Student: This site has an arginine standing on a helix, near two glutamates and a phenylalanine. What protein is it part of?

Tutor: A bacterial DUF5085 domain-containing protein, and our binder is a nanobody. Every structure and binding outcome here is a prediction from modeled complexes, not a measurement.

Student: Here are the sequences, each numbered sequentially rather than by an antibody scheme.

Target: MQLDMLVMPNIAKMEFSMDPNYWEEEMLRIKSFFVSKDIYTTGPIIFTKEIIGLDEASFTTYIALNDEIEDIPELNIEFLSSLEVLPTISHKCFDDDDFEQVYLEIQRYAQENNVVLMDKPYYHVVVDYFDGQIYEIHAEVDVDGVDIDE

Starting nanobody: EVQLVESGGGLVRAGGSLRLSCAASLRESLILINATGWFRQDPGKEREFVAAIREYSGKTSYPDSVKGRFTISKDNARNAVYLQMNNLKPEDTAVYYCAVSVYLSEDAEKYVYWGQGTQVTVSS

In silico complex, binder last:
Amino acid sequence: MQLDMLVMPNIAKMEFSMDPNYWEEEMLRIKSFFVSKDIYTTGPIIFTKEIIGLDEASFTTYIALNDEIEDIPELNIEFLSSLEVLPTISHKCFDDDDFEQVYLEIQRYAQENNVVLMDKPYYHVVVDYFDGQIYEIHAEVDVDGVDIDE
Amino acid sequence: EVQLVESGGGLVRAGGSLRLSCAASLRESLILINATGWFRQDPGKEREFVAAIREYSGKTSYPDSVKGRFTISKDNARNAVYLQMNNLKPEDTAVYYCAVSVYLSEDAEKYVYWGQGTQVTVSS
């Protein structure tokens, strides 16, 4: 567990809600959609997730691309020149069943080191590895409001 | 461009049944679409929510005015959505529209692609 950052250029930012059990399927369809337009991903997919009901979660998903795109506002797709989240506290896991445990470990580390975290969802970096995935989870650090006498 | 085409409308007597269908062209362009909905409209009135279904889970939503009488379903093989309307009443007379959205919603303003509509007329 360490201080870290999350910086990715040329980002398609997408906001949607869906059954989280099908999120990976939808990511494959999104990648295929871009490939059909001769646009390719250049890094891991990054997402935030908030459970909003039984079998429903709100996602913000960030995909780094090899080229710029125009916004598609009817689909909540926005092009950003970069995603920049720094500083962060990050930790890894191998299974989405482990997310809650990783959140608690990050929060414990922040408390033990007197680091204040932003009150917002954590970023999940999906790193493909052989036939599996590694999740690198980032909590954004709140650097504002630090008393200069401290 | 995505096109939605409704079919199956017509004239039916009260107590009868109709099945509407909604088919989409260019299914590859429907990424992030999470829901299909049916709305209906009388001339001079606002569109009224009738039914919605989620793309993956198949979860459905209905207003009280049609619950138990109308059933929305999806055929993934045909990429089509159906509205089965049973025990039809004269007040069900309207133009019925299918539409699709990024979100499951009863709010017509959340729907991004719409069909041209199909007329349903229920005589007493």

What does T to A at position 36, in CDR1, do?

Tutor: It is predicted to weaken binding. Binder T36 has no steady target contact, and the mutant has no reliable pose, so contacts offer no explanation. We keep the starting design.

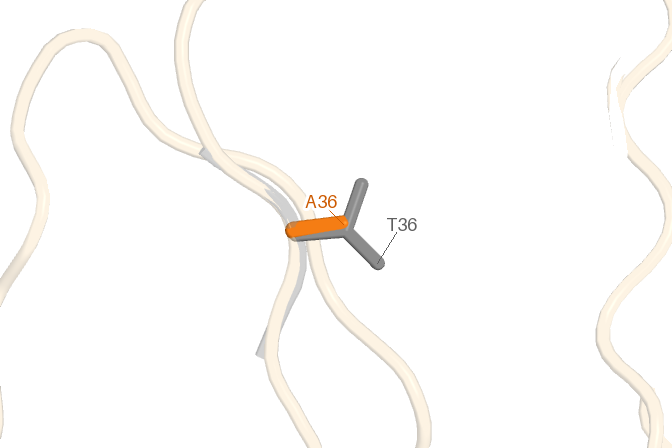
T to A at position 36, overlaid on the earlier pose with no target residue near enough to draw; close-ups show old side chains gray, new ones orange and target residues blue. These views use one predicted model apiece and draw its polar contacts as dashes; only those that persist from model to model count as bonds in the text.

Student: And L to I at position 104, in CDR3?

Tutor: That is predicted to strengthen binding greatly, giving a new best design so far. The leucine makes no lasting contact, whereas isoleucine lies against target S17, M18 and E56, with a backbone hydrogen bond to S17. Binder N34 loses its bond to S17, but binder V102 pairs backbones with that residue, I33 bonds to target R29, and S57 meets target Y22. The loop seems to settle along the target's strand.

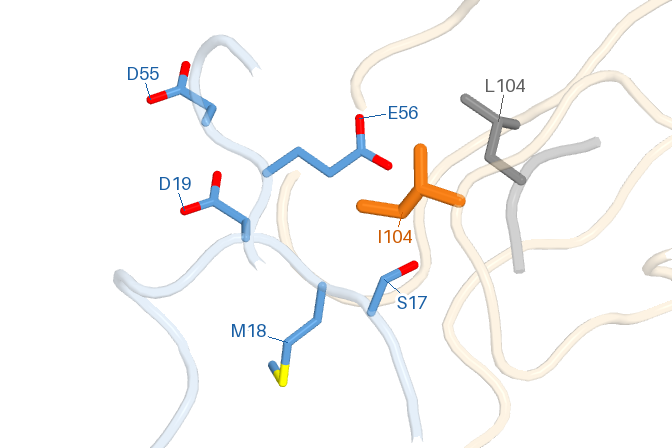
L to I at position 104, with target S17, M18 and E56.

Student: What about T to A at position 36 on this new background?

Tutor: Now it is predicted to strengthen binding, and it carries forward. Neither residue holds a target contact, though binder Y103 gains packing against target N76. Any effect is probably indirect and dependent on the surrounding sequence.

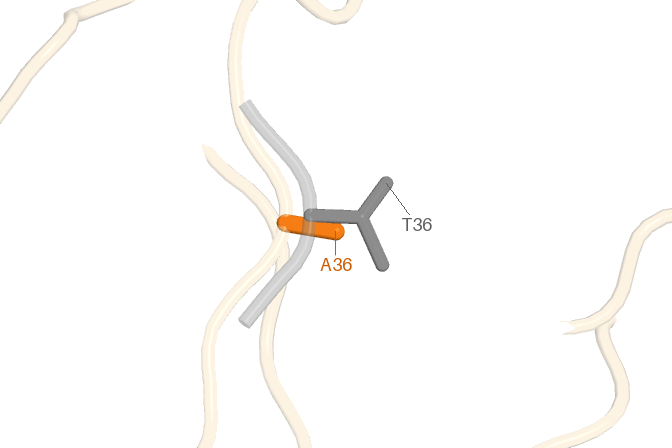
T to A at position 36, with no target residue near enough to draw.

Student: Y to E at position 56, in CDR2?

Tutor: Binding is predicted to weaken sharply, so tyrosine stays. It rests against target M18, Y22, E25 and E26 and hydrogen-bonds to E26 and R29. The mutant cannot be placed with confidence. Glutamate presumably sacrifices the ring's packing while bringing negative charge toward two target glutamates.

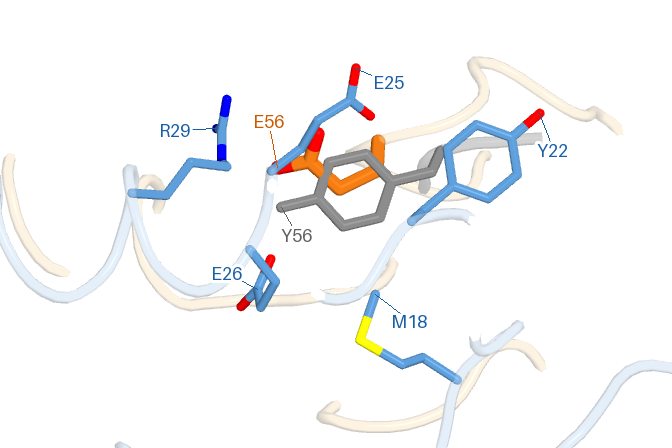
Y to E at position 56, with target M18, Y22, E25, E26 and R29.

Student: I to V at position 33, in CDR1?

Tutor: Predicted binding is about the same, and we keep isoleucine. Both residues hydrogen-bond to target R29 through their backbone, which may be why trimming the side chain matters little. Binder E55 gains a salt bridge to R29, without evident benefit.

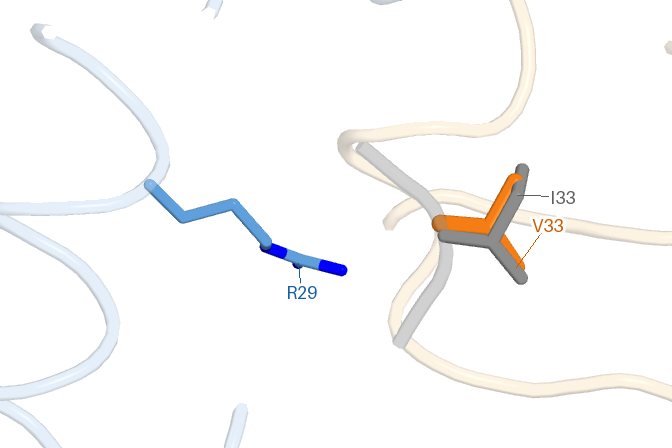
I to V at position 33, with target R29.

Student: I to G at position 104?

Tutor: This is predicted to weaken binding severely and is dropped. No dependable pose emerges. Glycine has no side chain to lay against target S17, M18 and E56, and its flexibility may also loosen the backbone bond to S17.

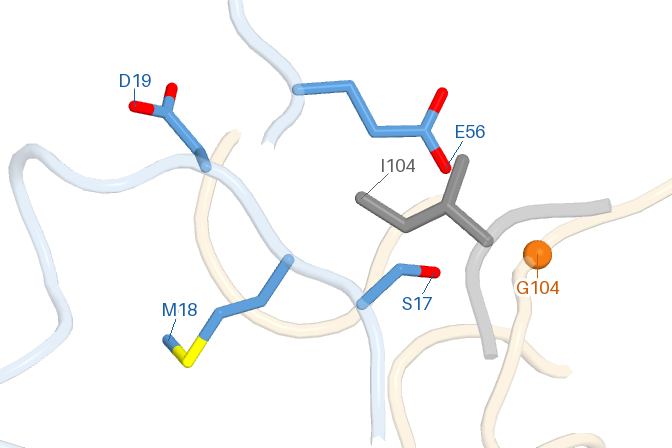
I to G at position 104, with target S17, M18 and E56.

Student: E to R at position 55, in CDR2?

Tutor: The swap is predicted to weaken binding greatly, so glutamate remains. It only grazes target R29. Arginine forms a salt bridge with target E26 but brings its positive charge close to R29. Binder E28 gains a salt bridge to target K37, and binder I31 reaches target I30 and L75. However, binder L32 loses target R29 and F33, and I33 loses its bond to R29. Repulsion plausibly disturbs CDR1's seating.

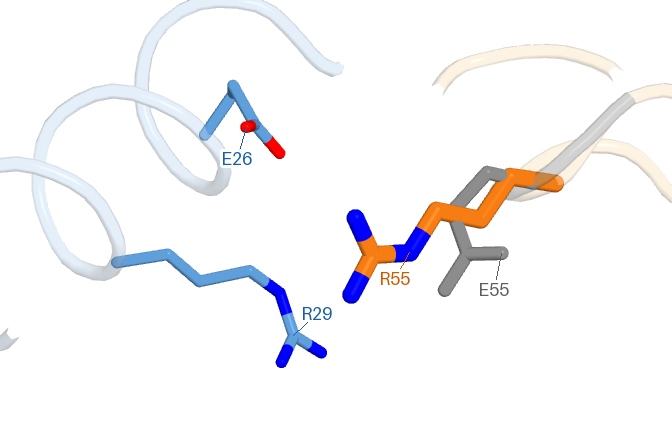
E to R at position 55, with target E26 and R29.

Student: What about these together: E to Y at position 55, S to T at 57, V to K at 102 and Y to F at 103?

Tutor: Together they are predicted to weaken binding markedly, and none is kept. The pose becomes uncertain. Lysine puts a charge where valine nestles against target F16, L75 and N76, while phenylalanine lacks the hydroxyl available for bonding to N76. The CDR2 edits alter residues beside target R29 and Y22. We cannot single out a culprit.

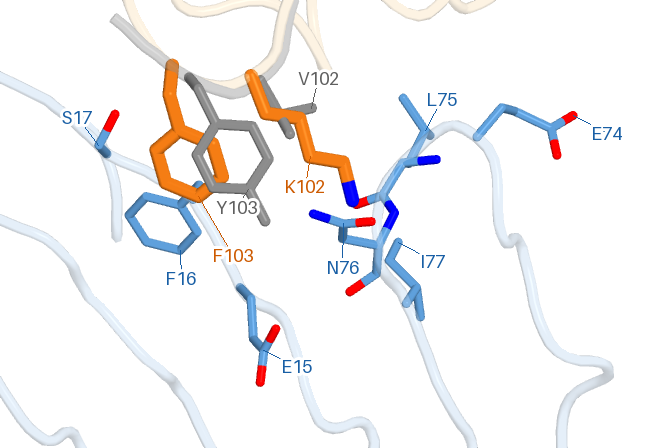
V to K at position 102 and Y to F at 103, overlaid on the earlier pose, with target F16, S17, L75 and N76.

Student: S to E at position 29, in CDR1?

Tutor: It leaves predicted binding essentially unchanged, and serine stays. Serine has no regular partner, while glutamate touches target F33 and forms a salt bridge with K37. Such a bridge may barely repay the cost of shedding water.

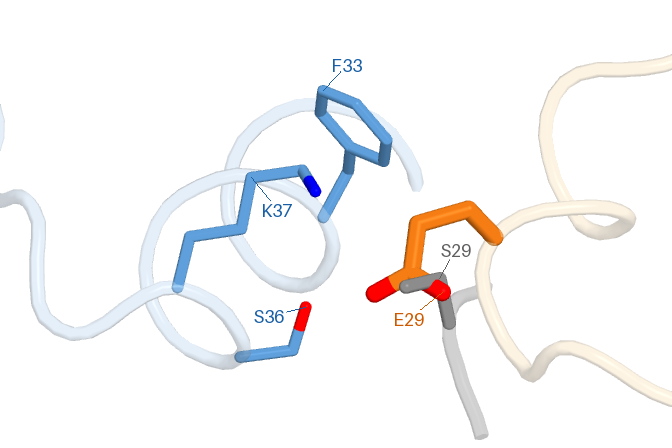
S to E at position 29, with target F33 and K37.

Student: L to Y at position 32, also in CDR1?

Tutor: Tyrosine is predicted to weaken binding substantially, so we retain leucine, which sits against target R29, I30 and F33 on the helix. The ring instead contacts target M14, F16, L75 and I77 and hydrogen-bonds to the L75 backbone, while binder E55 bridges to R29. Giving up the helix contacts seems to cost more than these gains return.

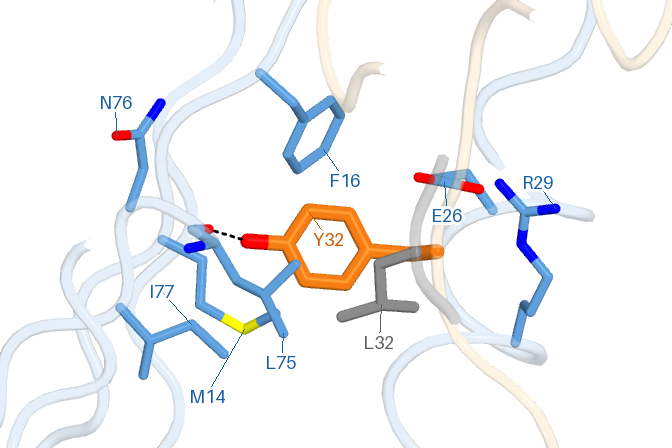
L to Y at position 32, with target M14, F16, R29, L75 and I77.

Student: Y to K at position 103, in CDR3?

Tutor: That is predicted to weaken binding considerably and is discarded. Tyrosine packs against target F16 and N76 and hydrogen-bonds to N76. The lysine mutant has no trustworthy pose, perhaps because a flexible, charged chain replaces that flat surface poorly.

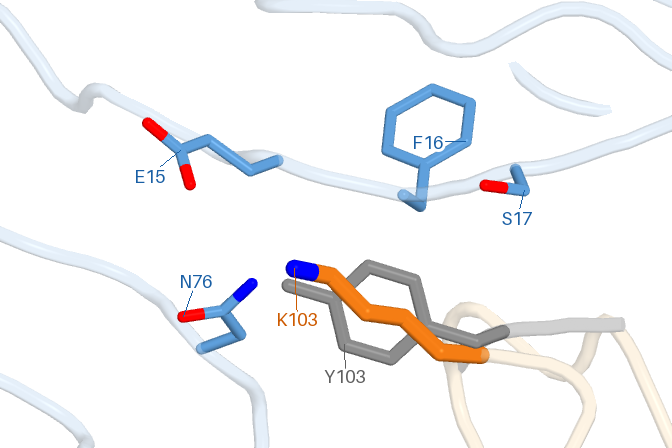
Y to K at position 103, with target F16 and N76.

Student: N to H at position 34, in CDR1?

Tutor: Histidine is predicted to strengthen binding, and this becomes the best design so far. Asparagine hydrogen-bonds to target R29. Histidine fits against target F16, M18 and E26 and hydrogen-bonds to E26, while binder E55 bridges to R29. A polar ring likely suits this meeting of hydrophobic and charged surfaces.

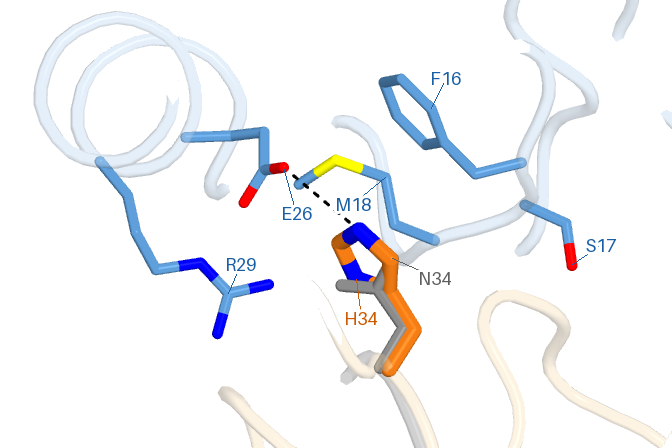
N to H at position 34, with target F16, M18, E26 and R29.

Student: V to I at position 112, in CDR3?

Tutor: There is little change in predicted binding, so valine stays. Both lean on target E74, and the extra carbon finds no new partner.

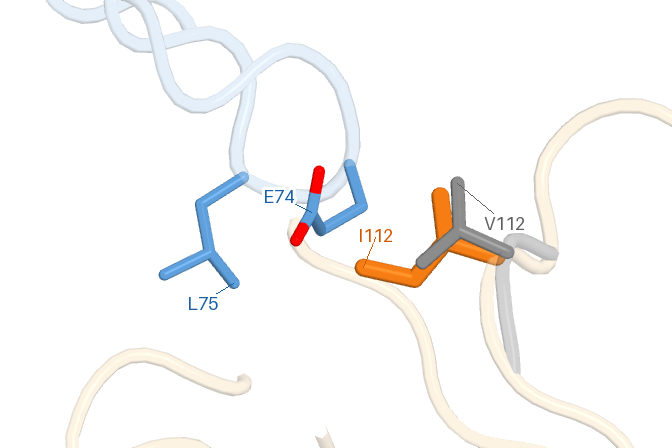
V to I at position 112, with target E74 and L75.

Student: What about combining S to V at position 29, I to D at 31, A to Q at 35 and I to L at 104?

Tutor: The set is predicted to strengthen binding, and all four carry forward. Binder positions 29 and 35 have no steady contact before or after, and D31 gives up isoleucine's packing against target R29 and F33. Binder L32 gains a backbone bond to R29, while E55 loses its salt bridge and Y113 its hydrogen bond to target E74. Binder L104 now makes the same contacts as isoleucine, so those evidently don't require isoleucine's shape. The contacts don't clearly explain the gain, and no single edit can take credit.

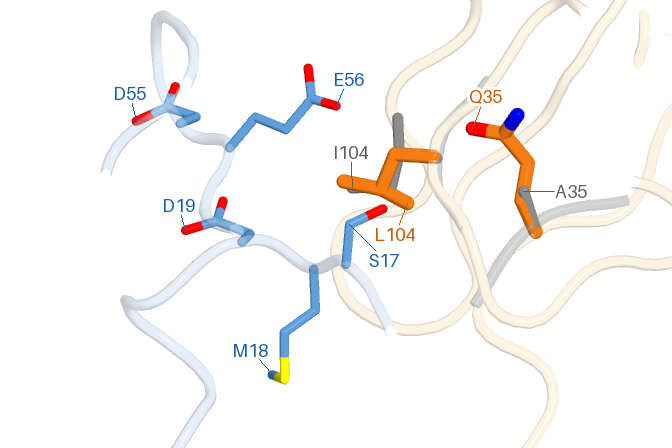
I to L at position 104 and A to Q at 35, with target S17, M18 and E56.

Student: V to L at position 29?

Tutor: Binding is predicted to stay much the same, and we keep valine. Neither side chain engages the target consistently.

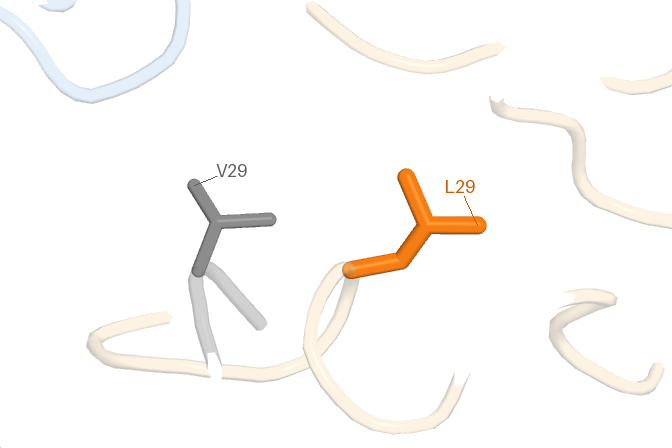
V to L at position 29, with the old binder overlaid on the new pose and no target residue near enough to draw.

Student: Which design is best overall?

Tutor: The one carrying V29, D31, H34, Q35 and A36, with position 104 back to leucine. It is predicted to bind far more strongly than the start, and its interface is confidently modeled.

Final nanobody: EVQLVESGGGLVRAGGSLRLSCAASLREVLDLIHQAGWFRQDPGKEREFVAAIREYSGKTSYPDSVKGRFTISKDNARNAVYLQMNNLKPEDTAVYYCAVSVYLSEDAEKYVYWGQGTQVTVSS

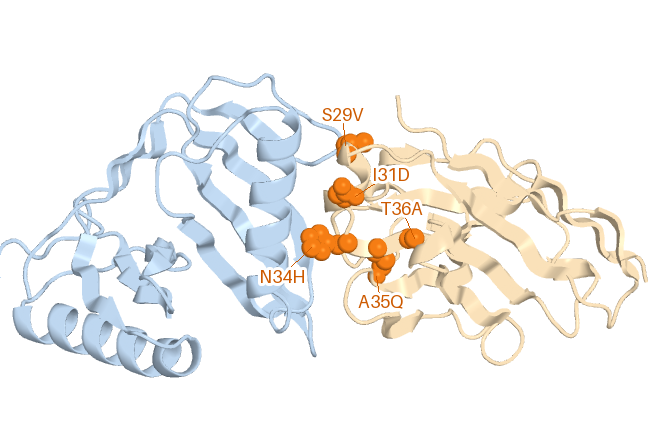
The final complex, with the target pale blue, the binder pale orange and side chains that differ from the start as orange spheres.

Student: So what does this target want from a binder?

Tutor: Along the target's helix, the predictions favor leucine at binder position 32, against R29, I30 and F33, with backbone bonds from binder 32 and 33 to R29. They favor polar rings, histidine at 34 and tyrosine at 56, that pack against target M18 and hydrogen-bond to E26 and R29.

Along the strand, they favor binder V102 pairing backbones with target S17, Y103 against target F16 and N76, and leucine or isoleucine at 104 against target M18 and E56. Binder positions 29, 33 and 112 tolerate the substitutions tried.

They disfavor tyrosine at binder position 32, arginine at 55, glutamate at 56, lysine at 103 and glycine at 104. An added salt bridge alone is no assurance of stronger predicted binding.